# Shaping an antibody against prophage pi2 protein 40

Our target is prophage pi2 protein 40, or possibly one domain of it: MLKKVINVGGKEVAFRSSATVPRLYRAKFKRDIFKDLAKLESSYKGSKEEGEEFAIDDLEIFENVAYIMAYHADNTIPDNIDDWLDQFEMFSIYEVLPEILALWGTNLITDIDSKKNLKKVAGR

We start from this antibody Fv: VH: QVQLQQSGGGLVQPGGSMKIFCAASGFTFSKSYLDWVRQSPEKGLEWVAEIDFGGDSSETYYAESVKGRFTITRDDSKSRMSLQMNSLRAEDTGIYYCSGGPPQMGYWGQGTTVTVSS VL: DIQLTQTPLSLPVSLGDQASISCRSSQSIGEKYSSLFIHWYLQKPGQSPKLLIYKASERFSGVPDRFSGSGSGTDFTLKISSVEAEDLGVYFCSQDFEKATFGGGTKLEIK

Here is the predicted structure of the unmutated complex.
Amino acid sequence: MLKKVINVGGKEVAFRSSATVPRLYRAKFKRDIFKDLAKLESSYKGSKEEGEEFAIDDLEIFENVAYIMAYHADNTIPDNIDDWLDQFEMFSIYEVLPEILALWGTNLITDIDSKKNLKKVAGR
Amino acid sequence: QVQLQQSGGGLVQPGGSMKIFCAASGFTFSKSYLDWVRQSPEKGLEWVAEIDFGGDSSETYYAESVKGRFTITRDDSKSRMSLQMNSLRAEDTGIYYCSGGPPQMGYWGQGTTVTVSS
Amino acid sequence: DIQLTQTPLSLPVSLGDQASISCRSSQSIGEKYSSLFIHWYLQKPGQSPKLLIYKASERFSGVPDRFSGSGSGTDFTLKISSVEAEDLGVYFCSQDFEKATFGGGTKLEIK
Repeated sequence: MLKKVINVGGKEVAFRSSATVPRLYRAKFKRDIFKDLAKLESSYKGSKEEGEEFAIDDLEIFENVAYIMAYHADNTIPDNIDDWLDQFEMFSIYEVLPEILALWGTNLITDIDSKKNLKKVAGR
Repeated sequence: QVQLQQSGGGLVQPGGSMKIFCAASGFTFSKSYLDWVRQSPEKGLEWVAEIDFGGDSSETYYAESVKGRFTITRDDSKSRMSLQMNSLRAEDTGIYYCSGGPPQMGYWGQGTTVTVSS
Repeated sequence: DIQLTQTPLSLPVSLGDQASISCRSSQSIGEKYSSLFIHWYLQKPGQSPKLLIYKASERFSGVPDRFSGSGSGTDFTLKISSVEAEDLGVYFCSQDFEKATFGGGTKLEIK
């Protein structure tokens, strides 16, 4: 379990990454977080290199991931994603995309190592 | 009105087992972290276990002193959680509180006493 | 584990006095944003702990505004602007940046 505080437009927001996040994401949004994040990373690279605009679906992917991780760290935030997003300056939440992806990557690495260790003990 | 009603507890011999329960109302149980915290004169308040939300597949976490001996579970359909305590030791003696709701450990049950003594 | 040290261990007061209770962590929690993980509880005699303040400064539901919390880094303070009889008991700070830990308690009592 990994918690981190990230400054979002001058507001300190707690995020939590754990092996539960993919399950929570699927339960709430009926989507595969791994596929959604892969699409988001591709769109982010395109945006930086060519000035391409993010599609609405790509922004929603990030919003959903950020919200789940924030709710996982702090269950007192608004239950409605739009109400949560309204607490931030316009676009400030999207400025922290690299930090959210980094925190997610750390959780993924830990989960893979745990699964590898379990298979090793169980004789694979 | 939020309520966490505990049941179970009592006297048990070292090496024995016991299960304690917590029934909750007044908050969205399925969206709450659930924790057990125990209290003793020697150690004060000591976190014991946590179960995340997300249904039957919720992640669990344990204090090192109880890992492998205690099992926290939840039943969202009954708004109920439990703590199975095996291989009990004298140092497990104390008052056990369940907790939940937003914020995490925001609401606490009335406590149930577990005494491990021969 | 993050250790929390409370001072004083006992705080005798007269009703109407201001009270101040300190909580110090053994290490900086989340660097400069540690306040998000510090919480305060009151345990009255014969009762379970009840949340007063979460995220260092947010009053929990039903908590009177005479209670306030502040702090950052390793140092956090709970203040009661005018102590009432119902405020007597043992105060605990806690952190949940990692596995939760609690301070040793501060007993608020009448002189």

Numbering runs sequentially along each chain. The site combines target strands (Lys3, Val5, Glu12, Ala14, Arg16), helices (Thr20, Arg23, Leu24, Tyr71, His72) and loops, including Asp74 to Thr76. Every structure and binding outcome here is computed, not measured. Each mutant is built on and compared with the best design so far, which we call the template.

## 1. Heavy-chain Y33E and light-chain Y54Q

Heavy-chain Tyr33, in CDR-H1, packs against and hydrogen-bonds to target Arg16 and His72. Light-chain Tyr54, in the framework, just grazes target Thr76.

With these edits, the binder is predicted to bind far less tightly, so the template stands. No reliable pose emerges. Losing the well-connected heavy-chain ring is the likelier cause, though the edits aren't tested separately.

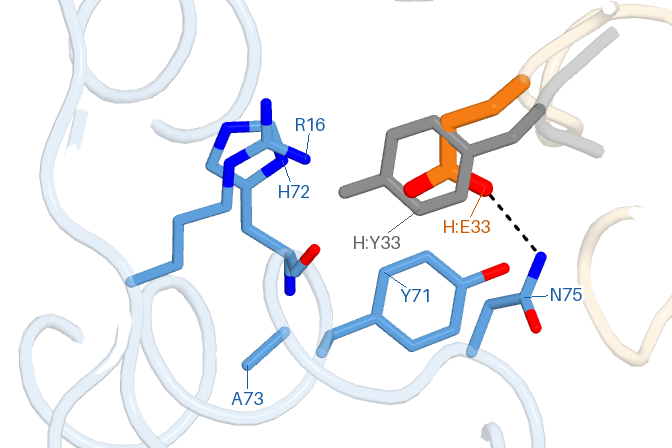
Heavy-chain Y33E near target Arg16 and His72, with the old side chain gray, the new one orange and target residues blue. Throughout, dashed lines are the polar contacts of just the one model drawn; the text counts only contacts that most of the models share.

## 2. Heavy-chain P102V and Q104R

Both sit in CDR-H3, where Pro102 rests on target Asn75 and Gln104 brushes it.

The pair is expected to improve binding greatly, and this mutant becomes the template. Val102 covers target Asn75 and Thr76, and the heavy-chain Gly101 backbone gains a hydrogen bond to Asn75. Replacing proline may let the loop settle closer. Arg104 lands near the similarly charged target Lys3, so its contribution is unclear.

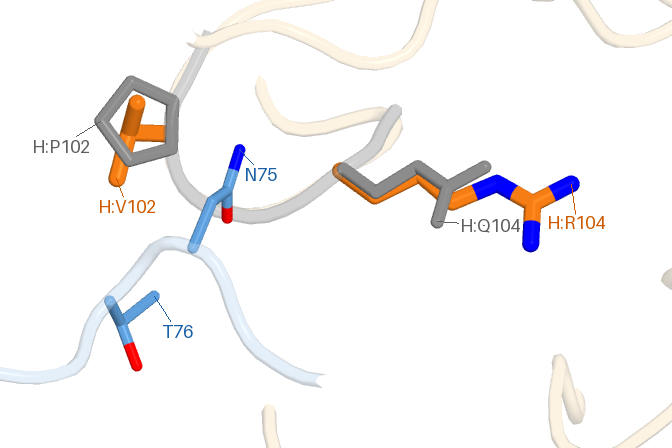
Heavy-chain P102V and Q104R with target Asn75 and Thr76.

## 3. Heavy-chain Y33N and E59F

Tyr33 now packs on target Asn75 and bonds to the His72 backbone. Glu59, in CDR-H2, lies against target Ala19 and bonds to its backbone.

For this mutant, predicted affinity declines, and we keep the template. Asn33 hardly reaches target Arg16 or His72. Phe59 packs on target Ala19 and Thr20, but that apparently cannot repay the lost hydrogen bonds and tyrosine packing.

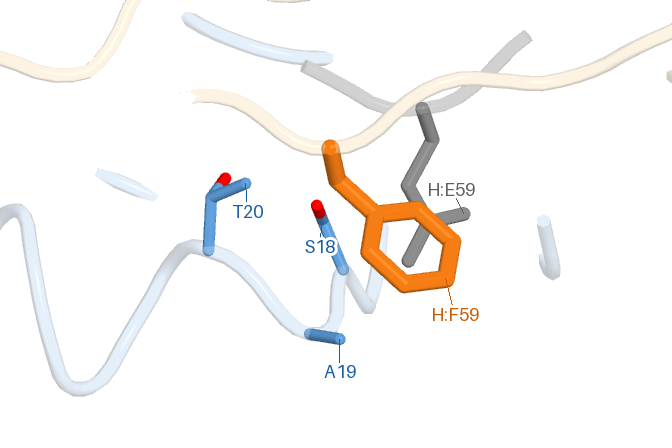
Heavy-chain E59F beside target Ser18, Ala19 and Thr20.

## 4. Heavy-chain Y33I, D52E and S58G

Alongside Tyr33, with its hold on target His72 and Asn75, we change two CDR-H2 residues. Asp52 forms a salt bridge with target Arg16 and touches His72; Ser58 skims target Arg23.

With these edits, the modelled binder holds the target less tightly and is set aside. Glu52 keeps the bridge and adds hydrogen bonds to target Ser18 and Thr20. Ile33 and Gly58 make only glancing contact, so the missing ring may outweigh those gains.

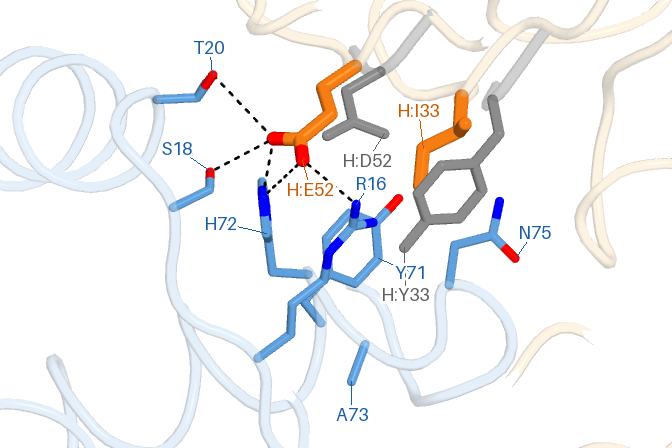
Heavy-chain D52E and Y33I around target Arg16, Ser18, Thr20 and His72.

## 5. Heavy-chain V102D and light-chain L36I

Heavy-chain Val102 covers target Asn75 and Thr76. Light-chain Leu36, in CDR-L1, lies across target Val5, Glu12, Val13 and Ala14.

These edits are expected to weaken binding sharply, leaving the template unchanged. Asp102 scarcely meets the target loop, and Ile36 has no stable contact. Charge may suit the first spot poorly, while isoleucine's earlier branching may cost it reach at the second.

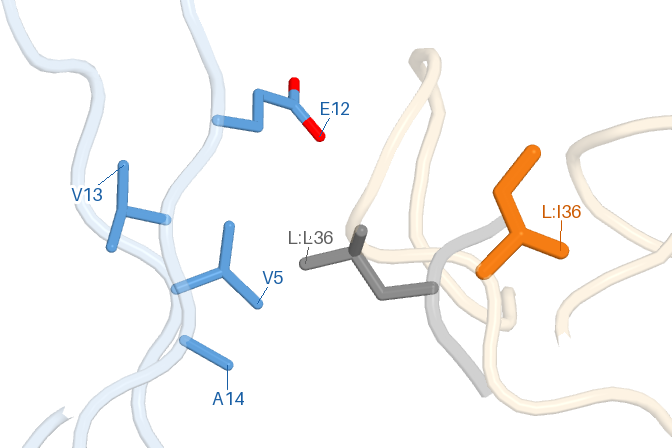
Light-chain L36I facing target Val5, Glu12, Val13 and Ala14.

## 6. Heavy-chain S32T and S57E, light-chain F37L

Heavy-chain Ser32 and Ser57 lightly touch target Asn75 and Arg23, respectively. Light-chain Phe37, in CDR-L1, packs on target Val5 and Ala14.

For this mutant, computed affinity falls, so the template stays. Thr32 remains peripheral, and Glu57 packs on target Arg23 without a salt bridge. Leu37 keeps target Val5 but loses Ala14, suggesting that this patch prefers the broader ring.

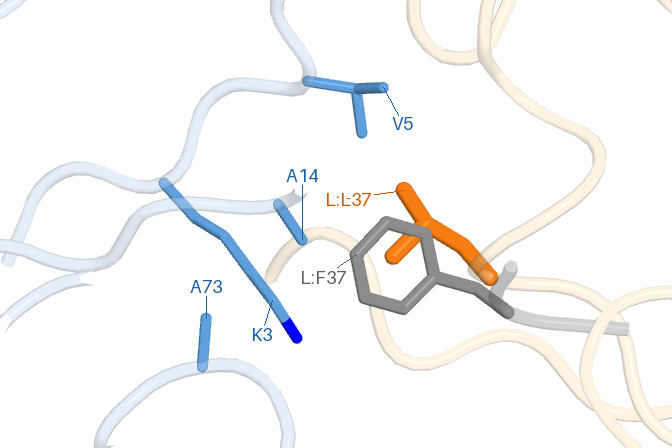
Light-chain F37L near target Lys3, Val5 and Ala14.

## 7. Heavy-chain G54A, light-chain F37L and D96H

Heavy-chain Gly54, in CDR-H2, grazes target Thr20, Arg23 and Leu24. Light-chain Phe37 sits on target Val5 and Ala14, and the backbone of light-chain Asp96, in CDR-L3, bonds to target Lys3.

With this trio, the binder is predicted to bind less tightly, and we move on without it. Ala54 packs on target Thr20 and His96 keeps the backbone bond. However, Leu37 only brushes target Val5, and heavy-chain Asp52 loses its bridge to target Arg16. Either loss could matter.

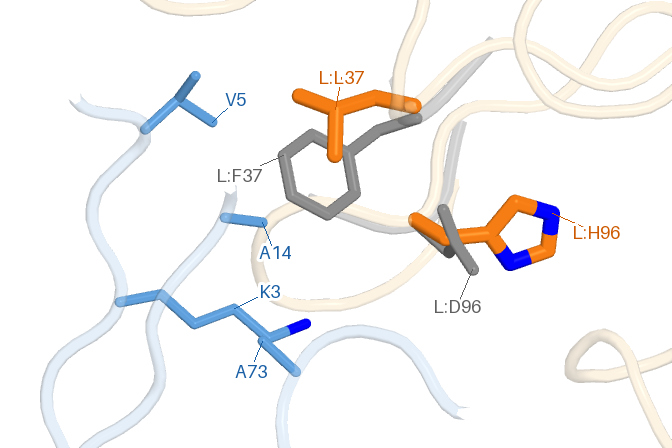
Light-chain F37L and D96H with target Lys3, Val5 and Ala14.

## 8. Heavy-chain Y33K, light-chain L36T and F37Y

Heavy-chain Tyr33 holds target His72 and Asn75, while light-chain Leu36 and Phe37 share the patch around target Val5 and Ala14.

The combination is expected to weaken binding severely, and the template remains. The model finds no trustworthy pose. Plausibly, lysine is repelled by target Arg16 while the new hydroxyls suit the nonpolar patch poorly.

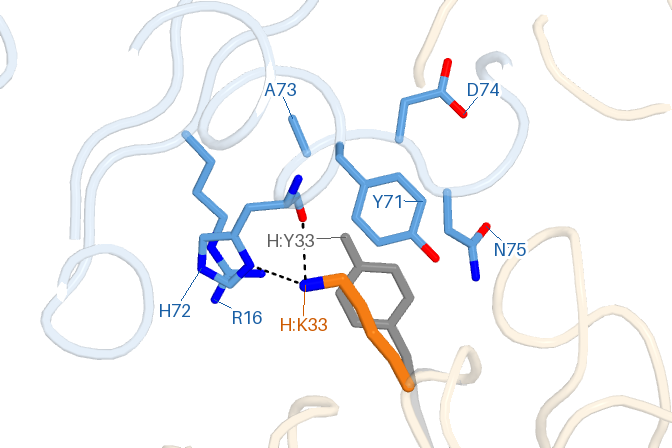
Heavy-chain Y33K near target Arg16, His72 and Asn75.

## 9. Heavy-chain S57G, light-chain Y33L and S34P

Heavy-chain Ser57 skims target Arg23. Light-chain Tyr33 and Ser34, in CDR-L1, have no consistent target contact.

For this mutant, predicted affinity improves, making it our template. The Gly57 backbone bonds to target Arg23, and Pro34 packs on target Val5, while Leu33 stays unengaged. Glycine's flexibility and proline's nonpolar ring could each help.

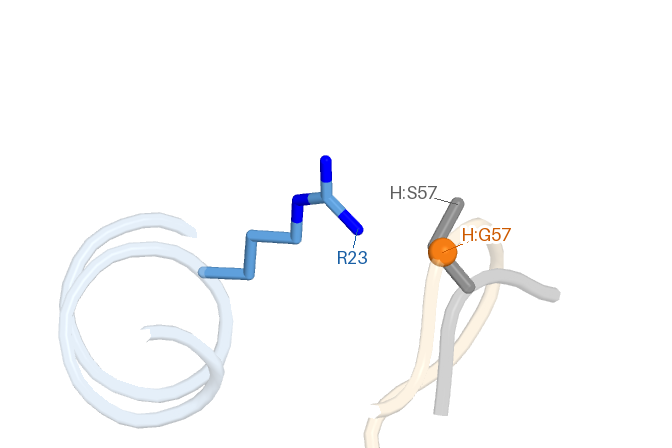
Heavy-chain S57G beside target Arg23.

## 10. Heavy-chain G57S and V102I

Gly57 has that backbone bond to target Arg23, and Val102 packs on target Asn75 and Thr76.

With both edits, the binder is predicted to bind about as tightly, so we retain the template. Ser57 trades the bond for packing, and Ile102 keeps valine's partners. Both swaps seem tolerated, although opposing effects could cancel.

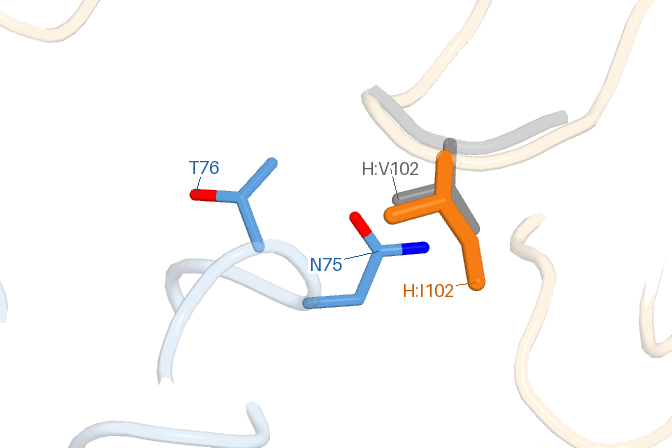
Heavy-chain V102I against target Asn75 and Thr76.

## 11. Heavy-chain G101D and P103E

Back in CDR-H3, the Gly101 backbone bonds to target Asn75, and Pro103 lightly touches target Asn75 and Thr76.

These edits are expected to weaken binding greatly and are dropped. There is no dependable pose to inspect. The added acids may distort the loop or be repelled by nearby target Asp74.

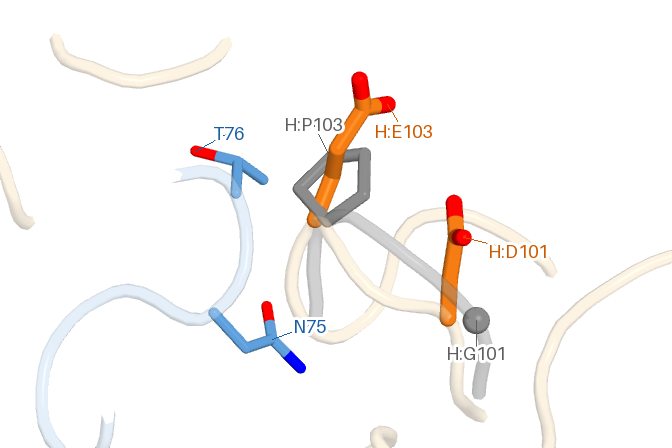
Heavy-chain G101D and P103E with target Asn75 and Thr76.

## 12. Heavy-chain Y33F and light-chain L36A

Heavy-chain Tyr33 packs on target His72 and Asn75 and bonds to the His72 backbone. Light-chain Leu36 covers target Val5, Glu12 and Ala14.

For this mutant, modelled affinity declines, and the template stands. Phe33 packs on target Arg16 and His72 but has no hydroxyl for the bond. Ala36 loses steady contact, probably because it is too short. We can't divide the cost between them.

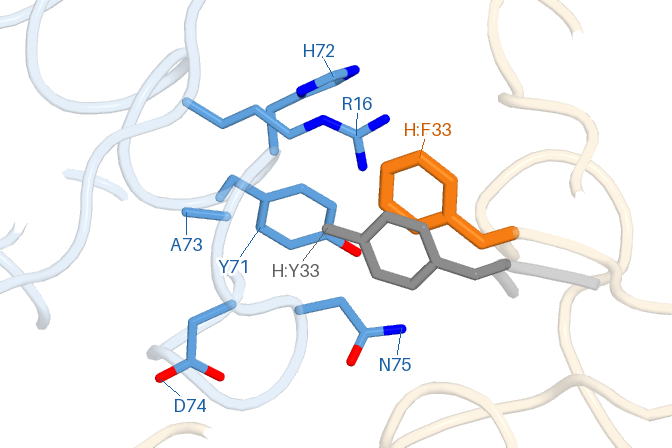
Heavy-chain Y33F near target Arg16, His72 and Asn75.

## 13. Heavy-chain K31T, Y33H and P103S

Lys31, in CDR-H1, forms a salt bridge with target Asp79 and a backbone bond to target Asn75. Tyr33 engages target His72 and Asn75, and Pro103 brushes the target's Asn75 loop.

With these edits, the binder is predicted to bind much less tightly, so nothing carries forward. His33 keeps the bond to target His72, and Ser103 gains a backbone bond to Asn75. But Thr31 merely packs on target Tyr71, and heavy-chain Val102 loses its packing. The lost salt bridge and loosened CDR-H3 may explain the drop.

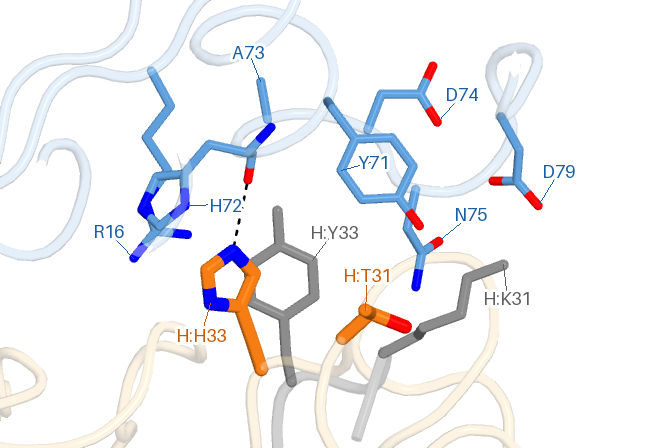
Heavy-chain Y33H and K31T around target His72, Asn75 and Asp79.

## 14. Heavy-chain F53H and E59S

In CDR-H2, Phe53 packs on target Tyr71 and Asn75, and Glu59 on target Ala19.

This pair is expected to improve binding, and the mutant becomes the template. His53 packs on target Leu24, Tyr71 and His72 and hydrogen-bonds to His72, while Ser59 bonds to target Thr20. This partly polar surface seems to reward compact side chains that can hydrogen-bond, though neither edit is tested alone.

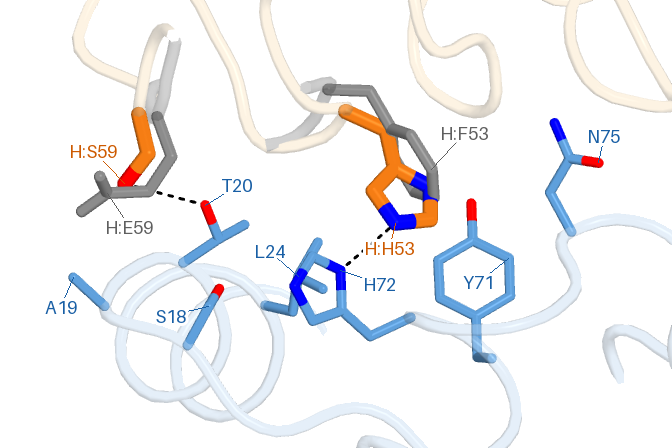
Heavy-chain F53H and E59S with target Thr20, Leu24, Tyr71 and His72.

## 15. Heavy-chain G54N, D56Y and P103L

The Gly54 backbone now bonds to target Arg23, which Asp56 grazes. Pro103 rests on target Thr76.

For this mutant, predicted affinity drops steeply, and we keep the template. No convincing pose appears. All the replacements are larger, so crowding or altered loop shapes could be responsible.

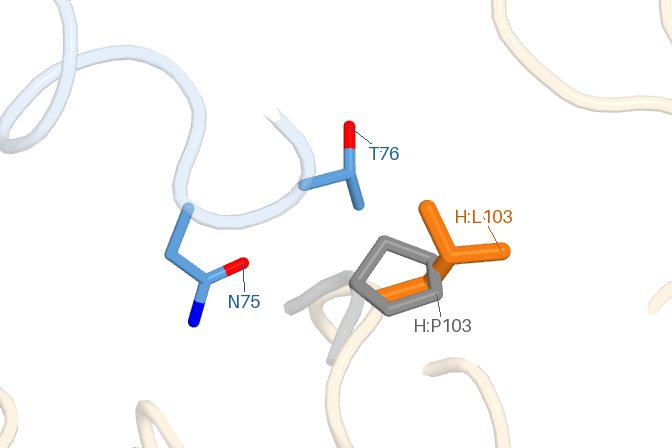
Heavy-chain P103L near target Asn75 and Thr76.

## 16. Heavy-chain D52N, G54P and R104L

Asp52 bridges to target Arg16, bonds to Thr20 and packs on Thr20 and His72. Gly54 bonds to target Arg23, and Arg104 sits near target Lys3.

With these edits, the binder is expected to bind far less tightly, and the template holds. Leu104 removes the like-charge pairing and engages target Asn75. Yet neutral Asn52 barely reaches its partners, and Pro54 loses steady contact. Those losses probably dominate.

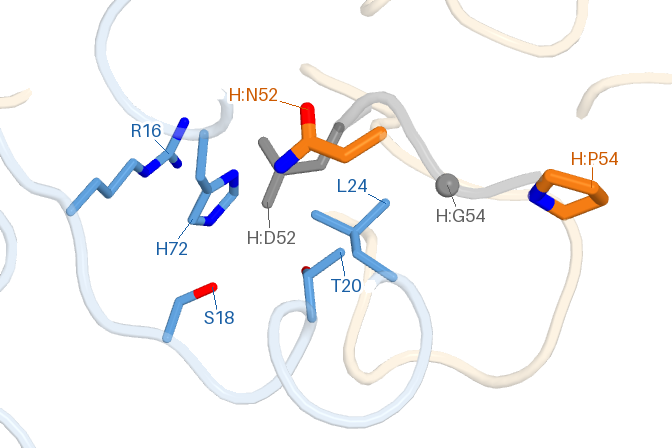
Heavy-chain D52N and G54P around target Arg16, Thr20 and His72.

## What this target wants

The overall best is mutant 14: VH: QVQLQQSGGGLVQPGGSMKIFCAASGFTFSKSYLDWVRQSPEKGLEWVAEIDHGGDGSSTYYAESVKGRFTITRDDSKSRMSLQMNSLRAEDTGIYYCSGGVPRMGYWGQGTTVTVSS VL: DIQLTQTPLSLPVSLGDQASISCRSSQSIGEKLPSLFIHWYLQKPGQSPKLLIYKASERFSGVPDRFSGSGSGTDFTLKISSVEAEDLGVYFCSQDFEKATFGGGTKLEIK

It carries heavy-chain F53H, S57G, E59S, P102V and Q104R, plus light-chain Y33L and S34P. Its modelled interface is confident, and it is predicted to bind far better than the starting antibody.

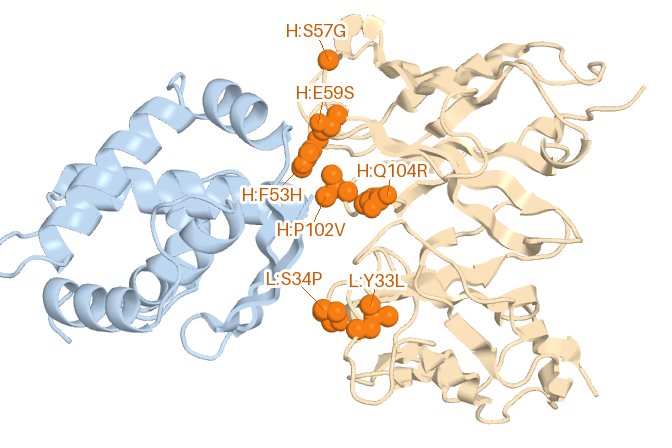
The final complex, with the target pale blue, the binder pale orange and the changed side chains as orange spheres.

Remember that edits came in groups, so single-position lessons are inferences. On the heavy chain, the predictions favor tyrosine at 33 against target His72, acids at 50 and 52 for target Arg16, and lysine at 31 for target Asp79. They also favor histidine at 53 together with serine at 59, glycine at 54, and valine or isoleucine at 102 over target Asn75 and Thr76, flanked by Gly101 and Pro103.

On the light chain, they favor nonpolar Pro34, Leu36 and Phe37 over the target's Val5 and Ala14 patch. Light-chain Lys55 supplies a salt bridge to target Asp74, though it is never varied.

The predictions argue against replacing heavy-chain Tyr33, neutralizing heavy-chain Asp52, enlarging heavy-chain Gly54, adding acids at heavy-chain 101 to 103, or trimming or reshaping light-chain Leu36 and Phe37.